The target is outer membrane protein X (OmpX) of Gammaproteobacteria, a beta-barrel protein. The site lies mostly on its strands, with a few loop residues, and mixes aromatic, aliphatic and charged side chains.

Target sequence: MKKVSLGMLVAATLMSSGAMAESNTLSLGYAQSDVEGFKDIRGVNLQYRYELDSPLSVLGSFTYISGDDDQDYYVASDAVHNSIDVKYYSLMVGPAYRLNEYVSLYALGGIAHTKADVDTTWVNAGDYYVGRDSLSEKSTDFAWGAGVQFNPTEELAINVGYEGTNVDIAGSRSINGFNVGVGYRF

The binder is a 64-residue miniprotein that lays its first helix across the site, with support from its second.

Starting binder sequence: EEEFKYDPNNPKSEELKTKLASYVALYFSKNGKSPEEAAKVLEEFFKKGKNEIYYFDGKKFVKR

The predicted pose of the binder on its target:
């Protein structure tokens, strides 16, 4: 048997096996969340879906988003600068259900970790003093999500999703956001 | 409930300025308060709070 013919036969066998029982979808997207009492934070979402010969499958999601803000003001004649940084991470997993060849729904649960850092610089007027300090608050909480995956073709995925959590950072705050991504199904 | 005491005659007490500014900044973000409101609260504390013990309730400094 010629080398090329055997290689094509092996490739066809592997592709047939995948088509019979298995597909994988890897998606990368944009994520944006609203943190109660803060600016919108933005970042990326990564999703992986494992399908077998069943309408029910498993989907995992990882989100990293961040945002920062600066404040400048005077306390009497003293100058104050605050740098506020928020970072958000989530890792979730859950079922996905294929409605037809074009549309699937999914629901997710997992954890989110949120960190807020404040760095402050204070400069006294008249008598030059420069103070610096930092404050760090963290929260790890249950997160949930839901969304839709569209397959305009067998190999293309478009994901639209939502995720939310509640954190305890200087009081109880909600964090809610969406993601939109594009993936490859193989 | 951290307590704060400002002594203008003690150089270490100046470190409280940055600590309180970061503290107020974080708590005021929750309530949508402006930097101008934070500046007013801090100014009032350092003007009136000399050598007395205060704590921050999330909105203002309250004498012990």
């Amino acid at each position: 048997m010629k080398k090329v013919s055997l290689g094509m036969l092996v490739a066809a066998t592997l592709m047939s096996s995948g088509a019979m029982a298995e597909s994988n979808t890897l998606s990368l997207g944009y994520a944006q969340s609203d943190v109660e009492g803060f600016k919108d934070i933005r970042g990326v979402n990564l999703q992986y879906r494992y399908e077998l010969d069943s309408p029910l499958s498993v989907l995992g999601s990882f989100t990293y988003i961040s945002g920062d803000d600066d404040q400048d003001y005077y306390v009497a004649s003293d100058a104050v600068h605050n740098s506020i940084d928020v970072k958000y991470y989530s890792l979730m997993v859950g079922p996905a259900y294929r409605l037809n060849e074009y549309v699937s729904l999914y629901a997710l649960g997992g954890i989110a970790h949120t960190k807020a850092d404040v760095d402050t610089t204070w400069v006294n007027a008249g008598d030059y003093y420069v103070g610096r300090d930092s404050l760090s608050e963290k929260s790890t909480d249950f997160a949930w999500g839901a969304g839709v995956q569209f397959n305009p073709t067998e190999e293309l995925a478009i994901n639209v999703g939502y995720e939310g959590t509640n954190v305890d950072i200087a009081g109880s705050r909600s964090i809610n956001g969406f993601n939109v991504g594009v993936g490859y199904r193989f | 409930e951290e307590e704060f005491k400002y002594d203008p005659n003690n150089p270490k007490s100046e470190e409280l300025k940055t600590k309180l500014a970061s503290y107020v900044a974080l708590y005021f973000s929750k309530n949508g308060k402006s930097p101008e409101e934070a500046a007013k609260v801090l100014e009032e504390f350092f003007k009136k709070g000399k050598n007395e013990i205060y704590y921050f309730d999330g909105k203002k400094f309250v004498k012990r």

All structures and binding outcomes here are computed rather than measured. Each round edits the working design, meaning the best binder so far.

## Round 1: Ala21Thr and Ser29Thr

In the binder's first helix, Ala21 rests against the target's Trp122, and Ser29 hydrogen-bonds to target Arg173. Do Ala21Thr and Ser29Thr together tighten or loosen the modelled complex?

They loosen it and are dropped. No reliable pose emerges. Threonine's branched side chain may crowd the interface or strain the helix, but neither edit can be blamed alone.

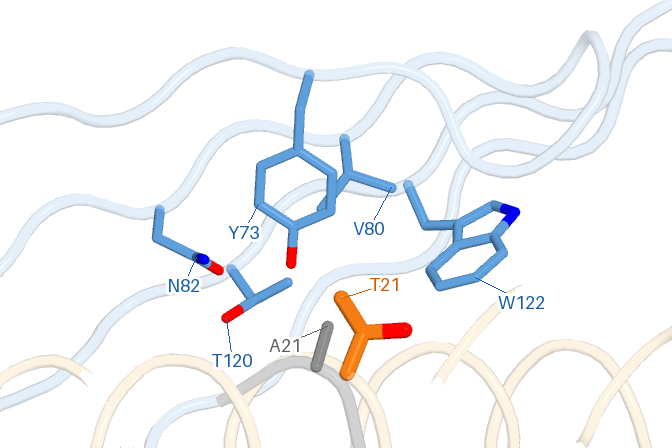
Ala21Thr overlaid on the earlier pose, with the old side chain gray, the new one orange, and target residues including Asn82 and Trp122 blue. Throughout, dashed lines are the polar contacts of just the one model drawn; the discussion ignores those that don't recur across predictions.

## Round 2: Ala21Phe

Ala21Phe replaces that same methyl group beside target Trp122 with an aromatic ring. Would you expect it to help the binder engage?

No, it is predicted to hinder engagement, so alanine stays. The pose is again uncertain. Both larger replacements have fared poorly, suggesting there is little room here.

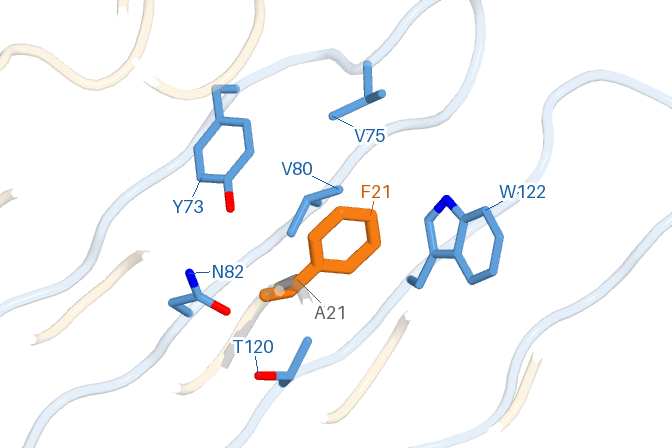
Ala21Phe with target Tyr73, Val80 and Trp122.

## Round 3: Lys19Arg

Lys19, in the first helix, only grazes target Asp133. Relative to the working design, is the Lys19Arg variant a tighter or looser binder?

Neither; predicted affinity is about the same, and lysine remains. Arginine hydrogen-bonds to the backbone of target Ser134, while binder Glu14 and Lys17 lose their bonds to target Asn124, perhaps cancelling the gain.

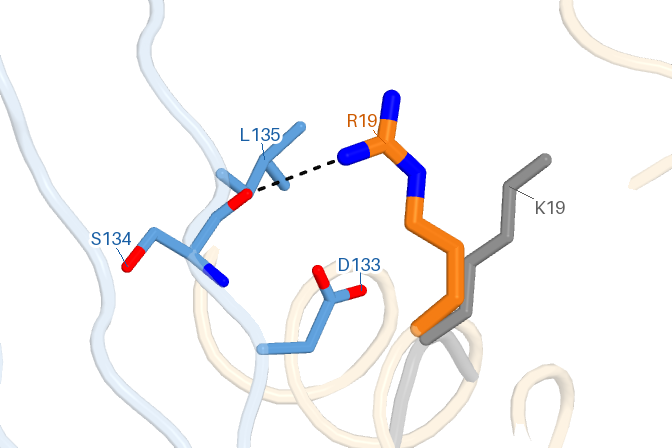
Lys19Arg with target Asp133, Ser134 and Leu135.

## Round 4: Glu14Asp and Tyr23Lys

On the same helix, Glu14 hydrogen-bonds to target Asn124, and Tyr23 brushes target Leu135. Suppose Glu14Asp and Tyr23Lys were present. Would this be a poorer binder?

No, it is predicted to be a far better one, and both edits are kept. Asp14 trades the hydrogen bond for contact with target Tyr129, while Lys23 still scarcely reaches Leu135. Binder Thr18 gains contact with target Asp133, and binder Leu26 with target Ile169. These modest shifts do not readily explain so large a gain, and the credit cannot be divided.

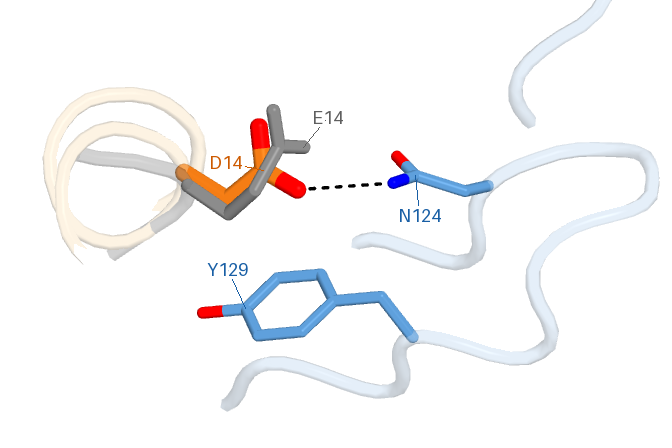
Glu14Asp with target Asn124 and Tyr129.

## Round 5: Glu15Pro

Binder Glu15 makes only glancing contact with target Tyr129. In the model, does Glu15Pro tighten or loosen the complex?

It loosens the complex and is discarded. The contacts are unchanged, so the likely cost is to the first helix itself, since proline lacks the backbone hydrogen that helical bonding uses.

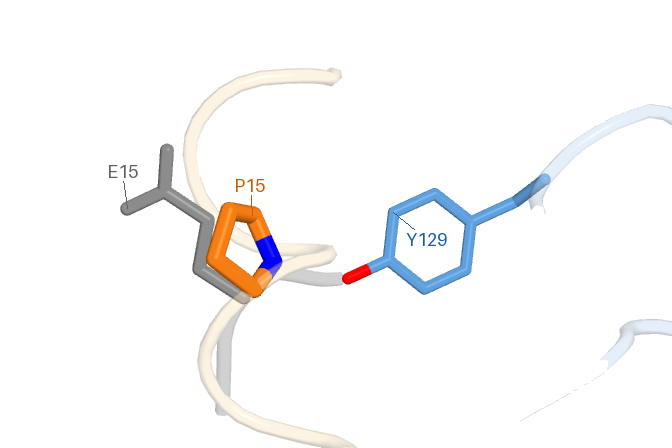
Glu15Pro with target Tyr129.

## Round 6: Leu26Phe and Ala38Ser

The first helix's Leu26 nestles among target Val118, Leu135, Glu137, Ile169 and Ala170, its backbone bonding to Arg173. The second helix's Ala38 skims target Tyr73. Should Leu26Phe with Ala38Ser help engagement?

No, the pair is expected to hinder it and is set aside. Phe26 adds target Ala116 and Asp117 but loses Ile169, and Ser38 settles against Tyr73. Binder Ser22 gains target Leu135 but loses a backbone hydrogen bond to Thr120. Either edit could be responsible.

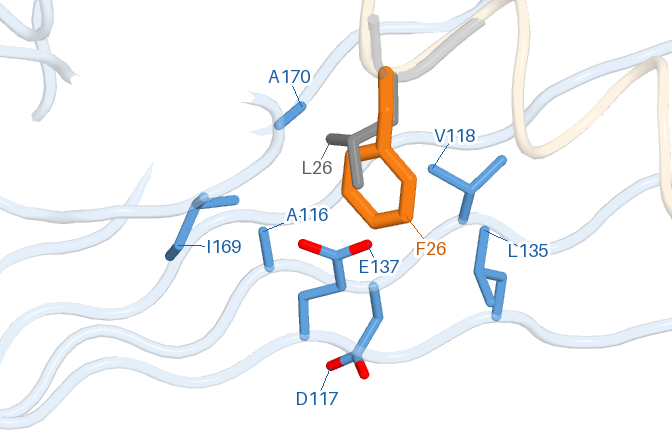
Leu26Phe with target Ala116, Val118, Leu135 and Ile169.

## Round 7: Leu26Phe alone

Now Leu26Phe enters that largely nonpolar patch by itself. Is this variant tighter or looser than the working design?

Looser, by prediction, so leucine stays. The ring makes the same contacts as before, and this time binder Lys30 loses its salt bridge to target Glu36. Phenylalanine alone is enough to hurt, possibly because it is too bulky and rigid.

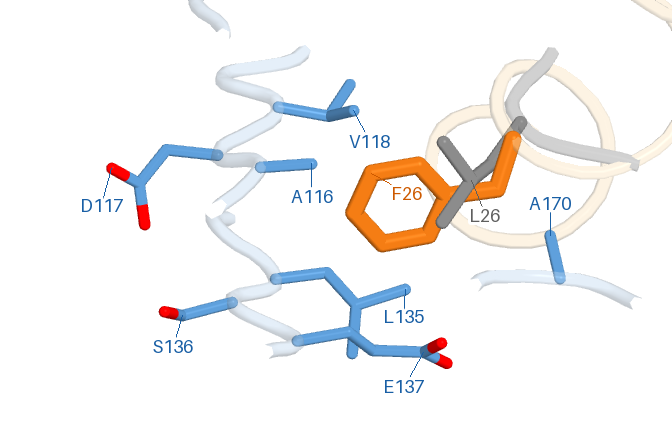
Leu26Phe with target Val118, Leu135, Glu137 and Ala170.

## Round 8: Ser22Val

Midway along the first helix, Ser22 touches target Val118 and makes a backbone hydrogen bond to Thr120. Would Ser22Val make a poorer binder?

Yes, the prediction is poorer, and serine remains. Valine spreads across target Val118, Thr120, Asp133, Ser134 and Leu135, but binder Thr18 and Leu26 lose contacts. The extra bulk may prop its neighbours away from the target.

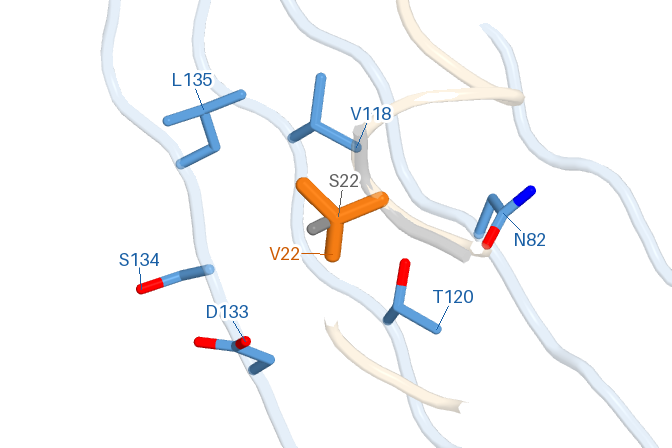
Ser22Val with target Val118, Thr120, Asp133 and Leu135.

## Round 9: Asp14Val

Binder Asp14 leans on target Tyr129. Does Asp14Val tighten or loosen the computed complex?

It tightens the complex and joins the working design. Val14 contacts target Trp122, Asn124, Tyr129, Val130 and Gly131. Binder Pro11 and Lys19 also gain contacts, although Leu26 loses target Ile169. A compact nonpolar group probably suits these aromatic surroundings better than a carboxylate.

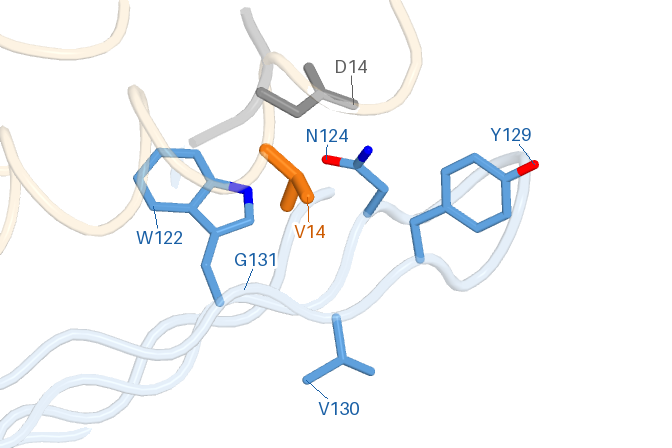
Asp14Val with target Trp122, Asn124 and Tyr129.

## Round 10: Tyr27Glu

Tyr27, in the first helix, hydrogen-bonds to target Glu137 and lies against Ala170. Would you expect Tyr27Glu to help engagement?

No, it hinders modelled engagement, so tyrosine is retained. Glutamate keeps the Ala170 contact but loses the hydrogen bond, and its negative charge may repel Glu137.

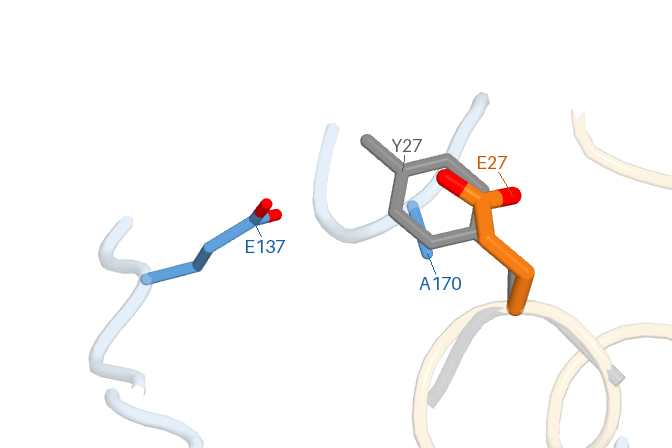
Tyr27Glu with target Glu137 and Ala170.

## Round 11: Lys30Leu

Near the end of the first helix, Lys30 forms a salt bridge with target Glu36, bonds to the Ser172 backbone and touches Arg173. Is the Lys30Leu variant tighter or looser than the working design?

Tighter, by prediction, and the edit is carried forward. Leu30 meets target Phe38, Ile169 and Ala170 and makes a backbone hydrogen bond to Arg173. Binder Ser29 and Asn31 gain hydrogen bonds to target Gln71 and the Ala170 backbone, respectively. Covering this nonpolar patch seems worth more than a salt bridge that competes with water.

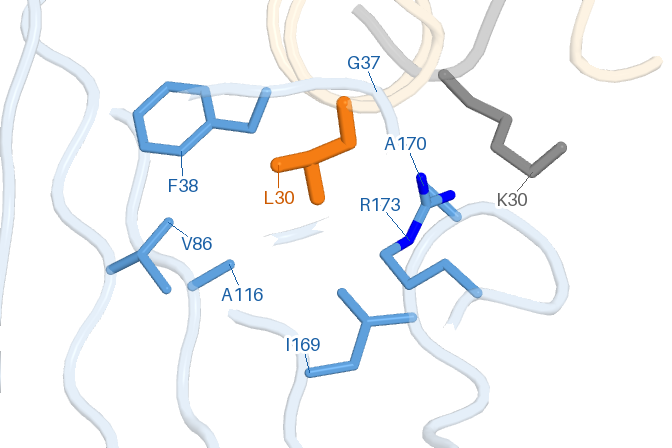
Lys30Leu with target Phe38, Ile169, Ala170 and Arg173.

## Round 12: Leu26Met

Binder Leu26 now touches target Val118, Leu135 and Glu137. Suppose Leu26Met were present. Would binding suffer?

No, predicted binding is about as good as before, and leucine stays. Methionine adds target Ala116 and Ser136, while binder Lys23, Tyr27 and Leu30 lose interactions. Its flexible chain may adapt where phenylalanine's ring cannot.

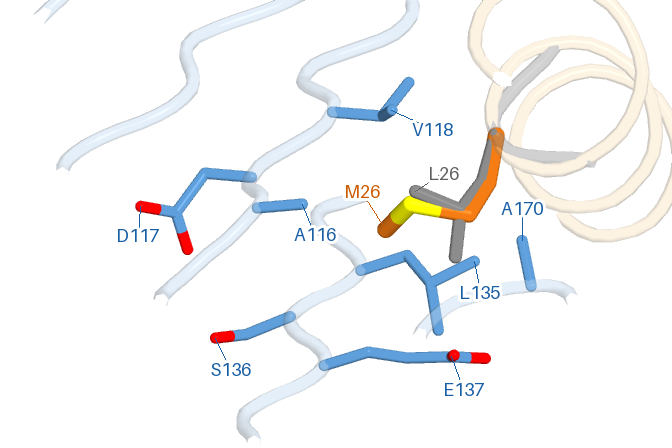
Leu26Met with target Ala116, Val118, Leu135 and Ser136.

## Round 13: Leu42Lys

In the second helix, Leu42 sits against target Tyr73 and Val75. Does Leu42Lys tighten or loosen the modelled complex?

It loosens it greatly and is rejected. There is no dependable pose to inspect, but burying a charge against these residues is probably costly.

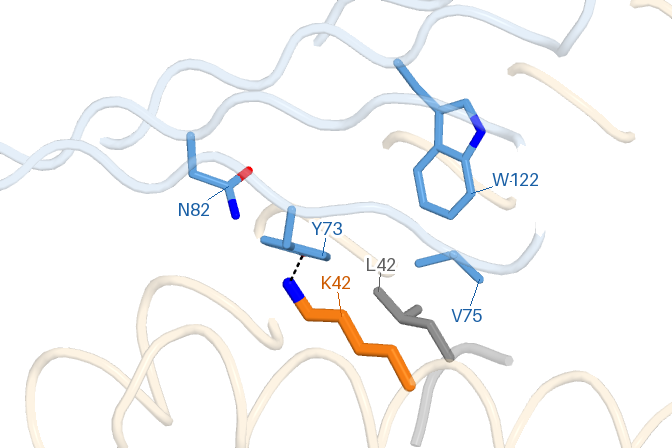
Leu42Lys with target Tyr73 and Val75.

## Round 14: Leu42Glu

Leu42Glu offers target Tyr73 and Val75 the opposite charge. Would you expect that to help engagement?

No, it is predicted to hinder it severely, so leucine remains. Glutamate touches both residues and even hydrogen-bonds to Tyr73, while binder Tyr27 loses its bond to target Glu137. With both charges faring badly, this position appears to need a nonpolar side chain.

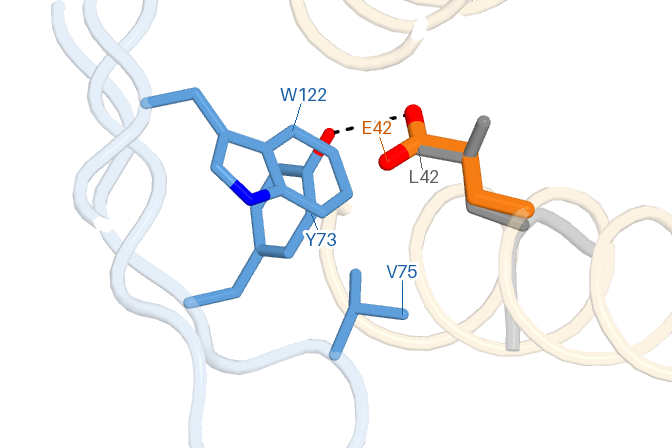
Leu42Glu with target Tyr73, Val75 and Trp122.

## Round 15: Lys17Leu and Leu30Ile

The first helix's Lys17 forms a salt bridge with target Asp78, lies against Trp122 and hydrogen-bonds to Asn124. Binder Leu30 covers target Phe38, Ile169 and Ala170. With Lys17Leu and Leu30Ile, is the binder tighter or looser?

Far looser, by prediction, and neither edit is kept. Leu17 retains only Trp122, and Ile30 loses Ile169 while leaning on target Arg173. Losing lysine's polar bonds is a plausible cause, but isoleucine's different branching may also matter.

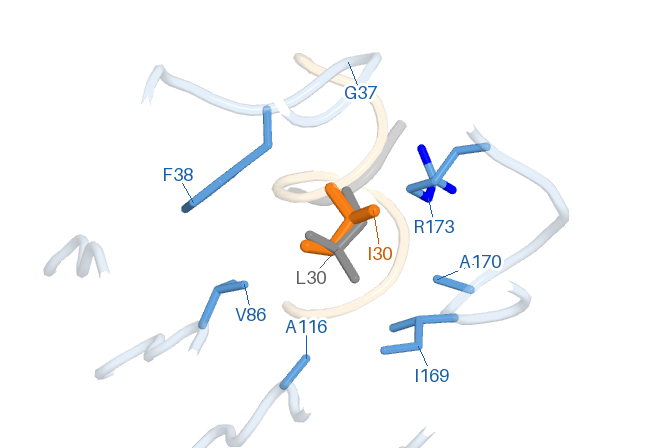
Leu30Ile with target Phe38, Ile169, Ala170 and Arg173.

The best design overall carries Glu14Val (by way of aspartate), Tyr23Lys and Lys30Leu. It is predicted to bind far better than the start, with a confidently modelled interface.

Final binder sequence: EEEFKYDPNNPKSVELKTKLASKVALYFSLNGKSPEEAAKVLEEFFKKGKNEIYYFDGKKFVKR

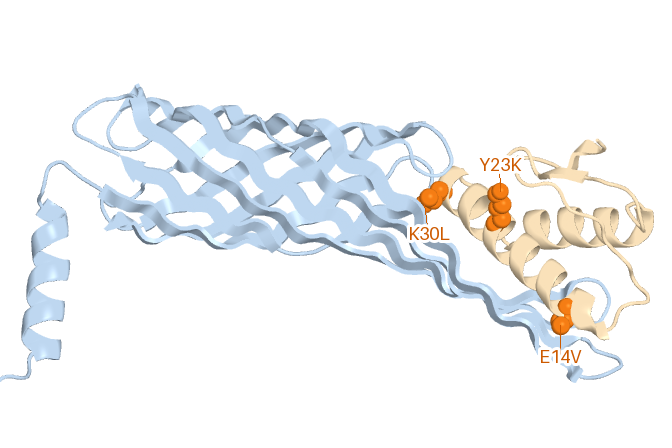
The final complex, with the target pale blue, the binder pale orange and side chains that differ from the start as orange spheres.

What does this target want from a binder? The predictions favor aliphatic side chains on its nonpolar patches: binder Val14 by target Trp122 and Tyr129, leucine or methionine at 26 by Val118 and Leu135, Leu30 by Phe38 and Ile169, and Leu42 by Tyr73 and Val75. They also favor small residues at binder positions 21 and 22, which probably let the first helix lie close and preserve Thr18's broad contact.

Among the binder's polar contacts, the favored design keeps Tyr27 bonded to target Glu137 and Lys17 paired with target Asp78, although the contribution of Lys17, like that of Lys23, is never isolated. The predictions argue against charge at 42, glutamate at 27, proline at 15, phenylalanine at 26 and extra bulk at 21 or 22, even where the new side chain touches more of the target.